# Fitting a minibinder to a Helicobacter death-on-curing protein

The binder covers a mostly helical surface of its target, a death-on-curing family protein from Helicobacter. Nonpolar and aromatic side chains lie among acidic ones there, and the 67-residue minibinder meets them with its first and third helices.

Target: MFYLTLQEAIILHDEILEITQGLEGYSTERVGYLGSALENIQNDLYYPTLAEKCAHLMFACIKFHPFSDGNKRSSIYLAIHFLEANGVDTENFEKDFEDIVVFVAEDKVRKAELSEKIHRYTEK

Starting binder: SDEGLRRYARISLDYLEQRVSRTRLSEREKAAVREEIRELRAALDRPDSDIREILRKIFLIRQILNQ

Every structure and outcome here is computed rather than measured. Each mutant is made from and compared with the working design, meaning the best so far. Residues belong to the binder unless marked as the target's.

## 1. Q63R and N66I

On helix 3, Q63 hydrogen-bonds to target Y77 and N66 to target E94. What happens with arginine and isoleucine in their places?

Prediction: Computed binding goes down sharply. The mutant cannot be placed reliably on the target, so the loss of those hydrogen bonds is only a possible cause.

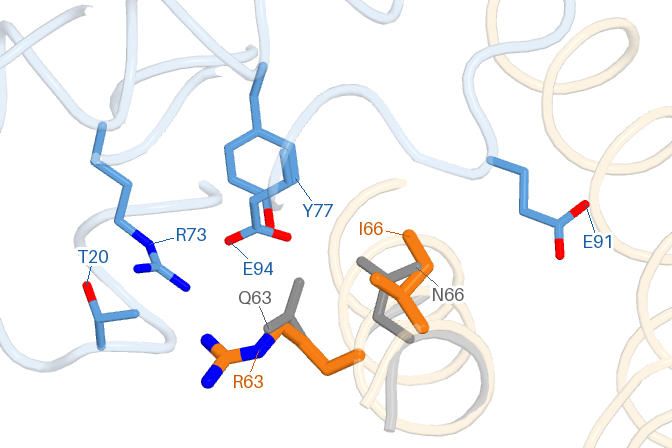
Q63R and N66I on the earlier pose near target Y77 and E94, with old side chains gray, new ones orange and target residues blue. Each close-up shows one of several predicted models, with close polar atoms joined by dashes; a bond that most other predictions lack is treated as absent in the text.

## 2. R7V and Y8R

On helix 1, R7 touches target F2. Y8 rests against target L4, H81 and A85 and hydrogen-bonds to the backbone of target Y3 and L4. How do valine and arginine compare?

Prediction: The mutant is predicted to bind far more weakly, with no dependable pose. The largely nonpolar surroundings of position 8 may disfavor a charge.

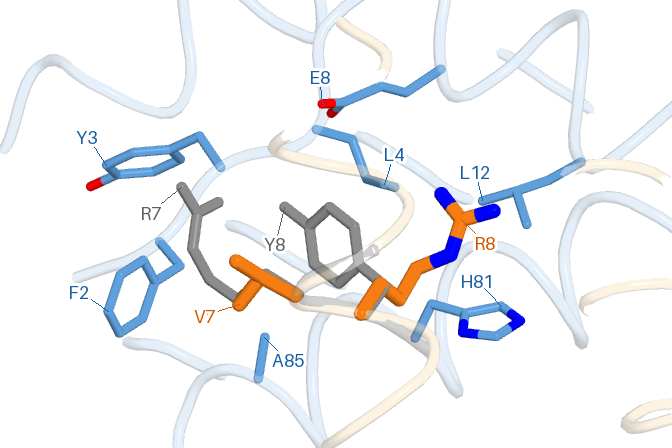
R7V and Y8R on the earlier pose near target F2, L4 and H81.

## 3. Y8K and Y15F

Farther along helix 1, Y15 lies against target E84, V88 and D89. What if it loses its hydroxyl while Y8, beside target L4, becomes lysine?

Prediction: Computed binding falls steeply, and the placement is again uncertain. Positive charge at position 8 is a suspect shared with mutant 2.

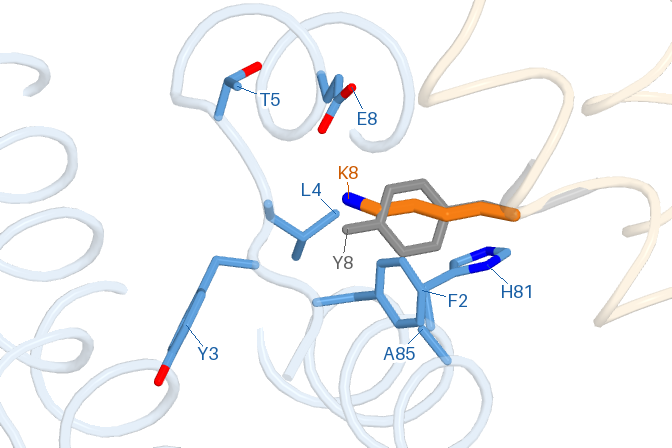
Y8K on the earlier pose near target L4, H81 and A85.

## 4. Y8I and Y15S

What if the same tyrosines, against target L4 and E84 respectively, become isoleucine and serine?

Prediction: This mutant is predicted to bind more tightly and becomes the working design. I8 gives up the backbone hydrogen bonds and nestles among target F2, L4, L12 and H81, while S15 hydrogen-bonds to target E84. An aliphatic side chain plausibly suits the nonpolar cluster, and a small hydroxyl donor the carboxylate, but their contributions cannot be separated.

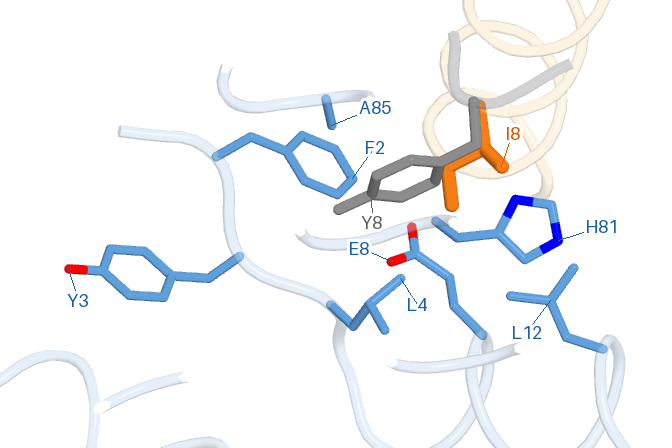
Y8I among target F2, L4, L12 and H81.

## 5. S15V and Q63F

S15 hydrogen-bonds to target E84, and Q63 began with a bond to target Y77. What do nonpolar replacements do?

Prediction: Computed binding goes down. V15 only leans on target E84, and F63 finds no lasting partner. R19 gains polar links to target E84, D89 and T90, but S12 loses its bonds to target H81 and E84. Disrupting the serine hydrogen bonds may outweigh the gains.

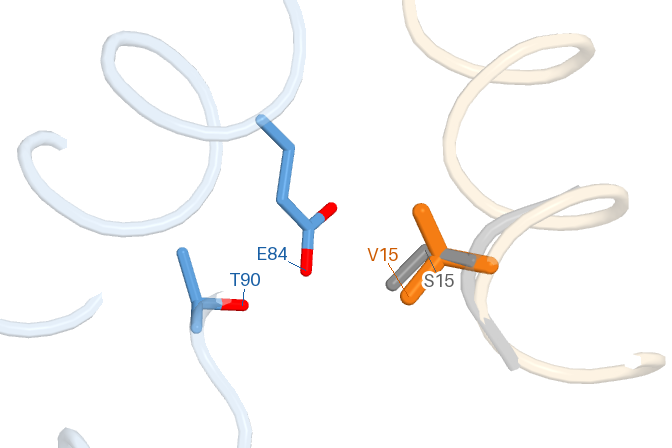
S15V beside target E84 and T90.

## 6. I8W and I11R

I8 sits in the nonpolar cluster, and I11, one turn along, touches target E84 and A85. How do larger side chains fare?

Prediction: Much weaker binding is predicted. W8 touches target H81 and hydrogen-bonds to target E84, while R11 bonds to the backbone of target A85. Position 8 no longer meets target F2, L4 or L12, suggesting that tryptophan fits poorly there.

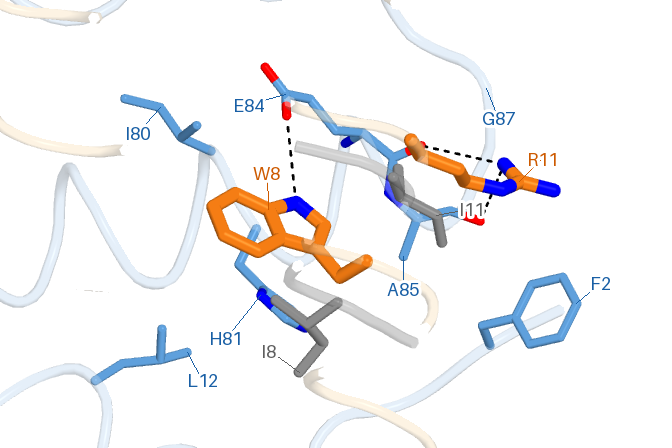
I8W and I11R near target H81, E84 and A85.

## 7. R7F and I64K

R7 lies against target F2, while I64 on helix 3 has no regular target partner. What follows from phenylalanine and lysine?

Prediction: Computed binding goes up, and both mutations join the working design. F7 keeps the contact with target F2, S1 gains hydrogen bonding to target E8, and K64 stays unengaged. Pairing aromatic rings may help, as might added positive charge near an acidic surface.

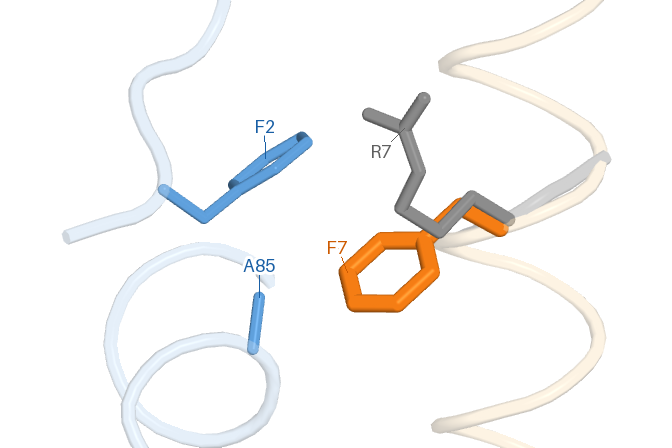
R7F beside target F2 and A85.

## 8. F7A and R52M

F7 meets target F2, and R52 on helix 3 lies along target I11 and E15. What if one loses its ring and the other its charge?

Prediction: The mutant is predicted to bind much more weakly. A7 loses touch with the target and S1 releases target E8, while M52 keeps the arginine's neighbors. Lost packing, lost charge or both could be responsible.

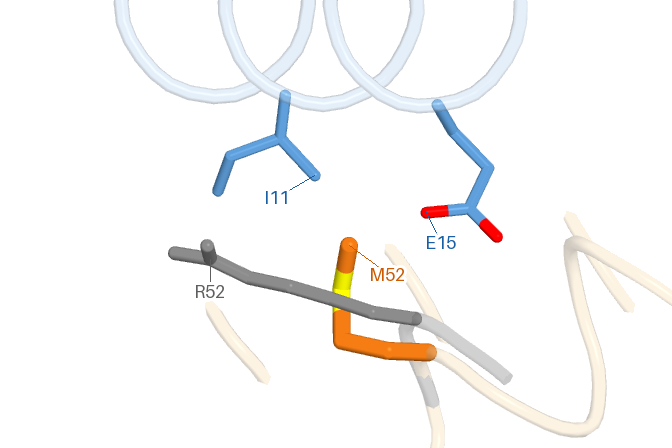
R52M beside target I11 and E15.

## 9. L60I and R62A

On helix 3, L60 touches target I19, while R62 rests on target Y77 and forms a salt bridge with target E84. How do isoleucine and alanine fare?

Prediction: Computed binding drops greatly, leaving no trustworthy arrangement to inspect. Alanine cannot form the salt bridge, which makes R62A the likelier cause.

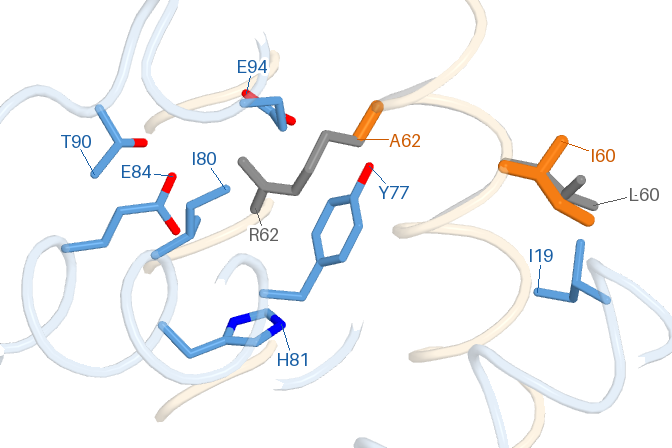
L60I and R62A on the earlier pose near target I19, Y77 and E84.

## 10. I11E and L55W

Binder I11 touches target E84, and L55 on helix 3 touches target L12. What do an acid and a bulky ring do here?

Prediction: Binding is expected to be far weaker. E11 contacts target A85, and W55 reaches target L12 and H81, while I8 loses target L4. Repulsion from target E84 and crowding by tryptophan are both plausible.

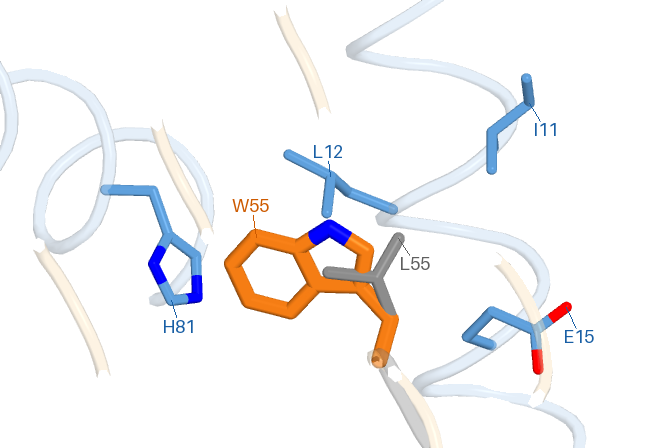
L55W near target L12 and H81.

## 11. R22Y and R62K

R22 on helix 1 forms salt bridges with target D89 and E91, as R62 does with target E84. What happens with tyrosine and lysine?

Prediction: Computed binding goes far down, and no clear pose emerges. Tyrosine removes a charge, while lysine keeps one but lacks arginine's reach and broad hydrogen-bonding group. Either difference could matter.

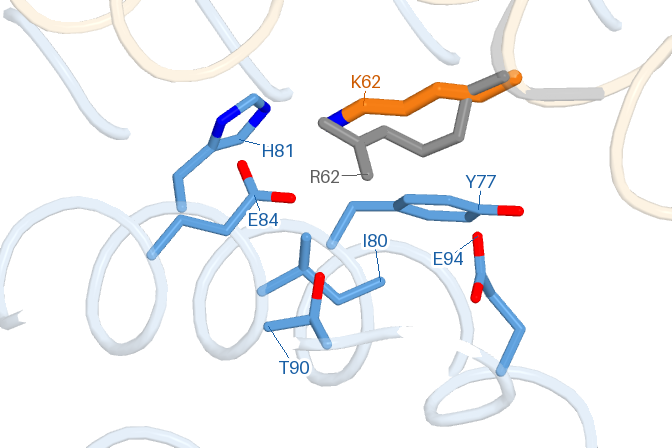
R62K on the earlier pose near target Y77 and E84.

## 12. F7R and F59A

F7 touches target F2, and F59 on helix 3 spans target I16, I19, T20 and Y77. What if both rings go?

Prediction: Computed binding is about unchanged, and the working design stays. R7 still meets target F2, while A59 reaches only target I19. The contacts do not explain why losing so much packing costs so little.

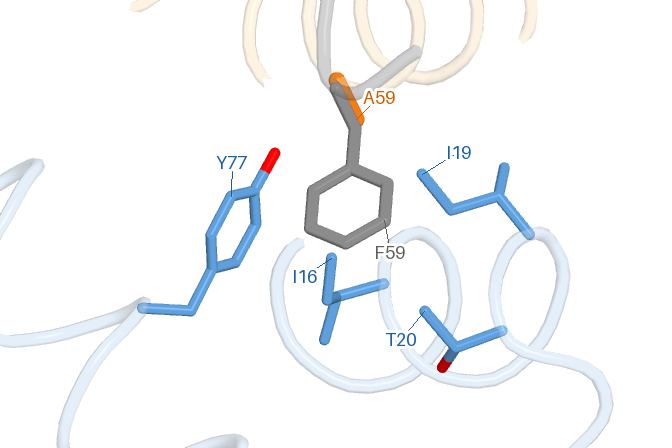
F59A facing target I16, I19, T20 and Y77.

## 13. R52N and R62V

R52 lies along target I11 and E15, and R62 pairs with target E84. How do shorter, neutral residues compare?

Prediction: This pair is predicted to bind far more weakly, without a reliable placement. Every mutant replacing R62 has fared this way, which suggests a role for arginine there, although each carried another mutation.

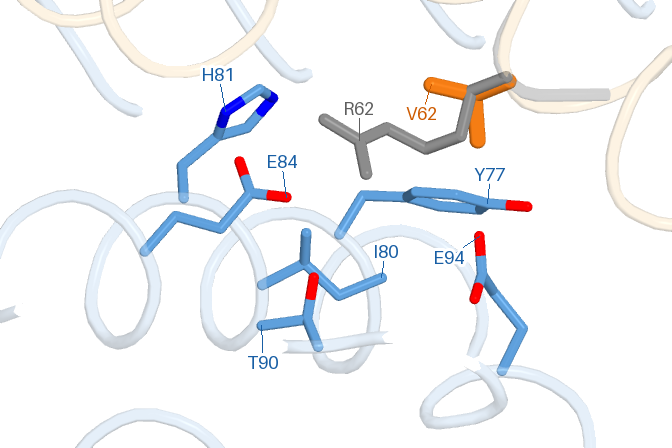
R62V on the earlier pose near target Y77 and E84.

## 14. G4S and F59V

G4 on helix 1 just grazes target F2 and E8, while F59 covers the patch around target I19. What do serine and valine bring?

Prediction: Computed binding goes down markedly. S4 hydrogen-bonds to target E8, and V59 retains only target I19. Meanwhile, L5 loses target L12 and I8 loses target L4. Since mutant 12 tolerated removing the ring, likelier causes are serine shifting helix 1 or the branched valine sitting poorly in helix 3.

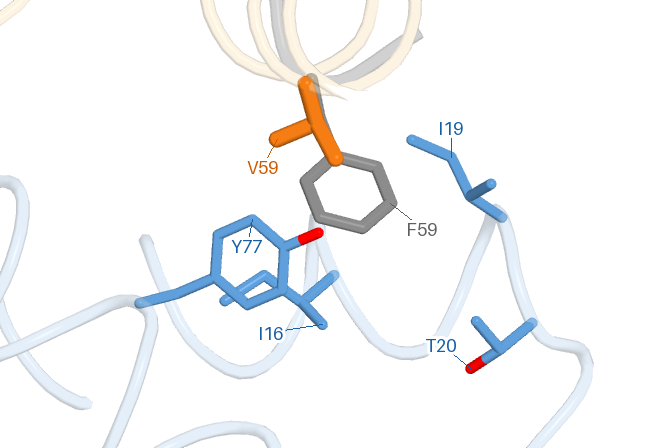
F59V facing target I16, I19, T20 and Y77.

## 15. I8M and L60W

I8 contacts target F2, L4, L12 and H81, and L60 contacts target I19. What changes with methionine and tryptophan?

Prediction: The mutant is predicted to bind about equally well, and neither mutation is kept. M8 preserves the isoleucine's partners and adds target E8, while W60 stays against target I19. A flexible nonpolar chain apparently also fits position 8.

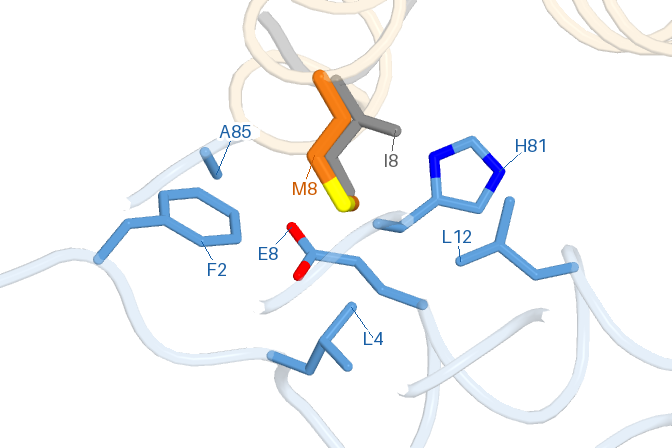
I8M among target F2, L4, E8, L12 and H81.

## 16. I8R and F59A

What if I8, beside target L4 and L12, becomes arginine while F59, over target I19, shrinks to alanine?

Prediction: Computed binding falls heavily, and the pose is unresolved. F59A was tolerated alongside F7R, so suspicion again rests on a charge in the nonpolar cluster.

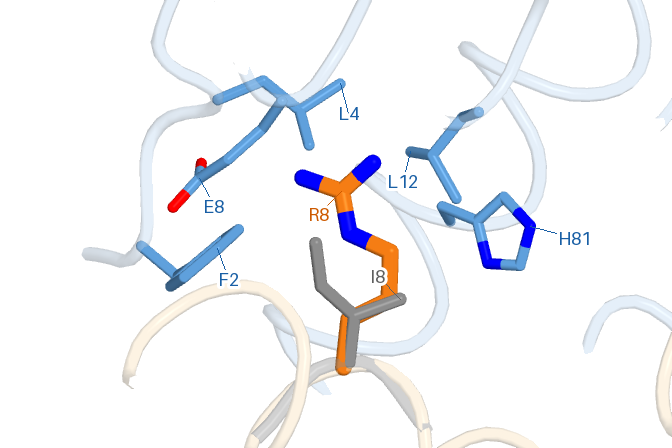
I8R on the earlier pose among target F2, L4, L12 and H81.

## 17. I11A and I58V

Binder I11 rests on target E84, while I58 on helix 3 makes no persistent target contact. What does trimming both do?

Prediction: The mutant is predicted to bind more tightly, and both mutations are kept. A11 only brushes target E84 and A85, V58 stays off the interface, and L60 loses target I19. S15 now presses against target E84, and R19 gains a salt bridge to that residue and a hydrogen bond to target T90. Alanine may leave room for these polar contacts, though I58V could also contribute.

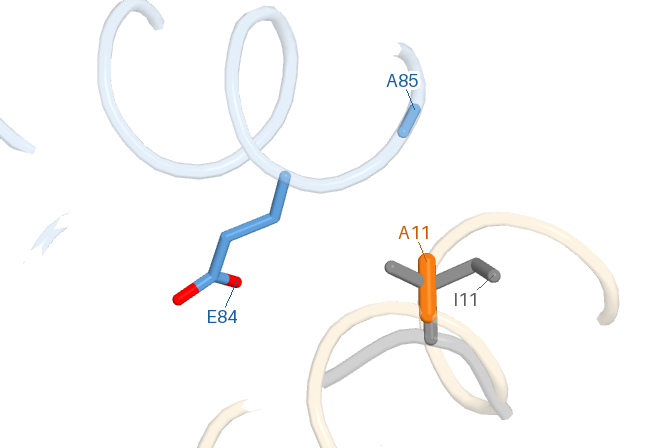
I11A beside target E84 and A85.

## What this target wants from a binder

Mutant 17 is the best design overall and is predicted to bind far more tightly than the start. It carries R7F, Y8I, I11A, Y15S, I58V and I64K.

Final binder: SDEGLRFIARASLDSLEQRVSRTRLSEREKAAVREEIRELRAALDRPDSDIREILRKVFLIRQKLNQ

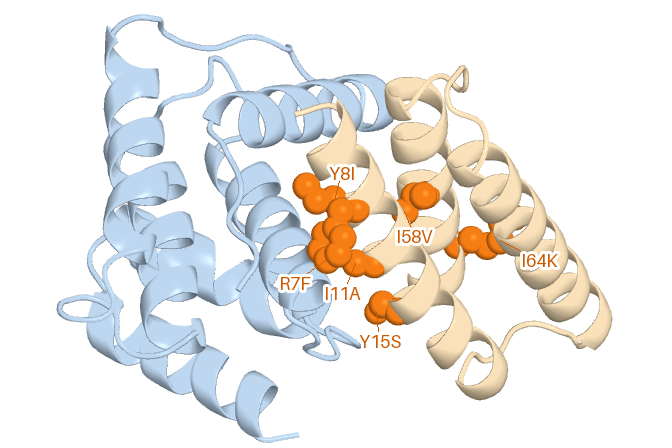
The final complex, with the target pale blue, the binder pale orange and side chains that differ from the start as orange spheres.

On helix 1, the predictions favor a medium-sized nonpolar residue at position 8, isoleucine or methionine, against target F2, L4, L12 and H81. Phenylalanine suits position 7, although arginine also reaches target F2. Around target E84, the favored combination is a small residue at 11, hydrogen-bonding serines at 12 and 15, and arginines at 19 and 62.

The best design also keeps L5 and L55 against target L12, R22 by target D89 and E91, R52 and R56 by target E15, and N66 bonded to target E94. F59 covers a broad patch, yet its ring was dispensable in one pairing.

The predictions argue most consistently against positive charge at position 8 and against replacing R62. More tentatively, they disfavor tryptophan at 8 or 55, charge at 11 and removing the arginines at 22 or 52. All mutations came in pairs, so these single-position preferences remain inferences.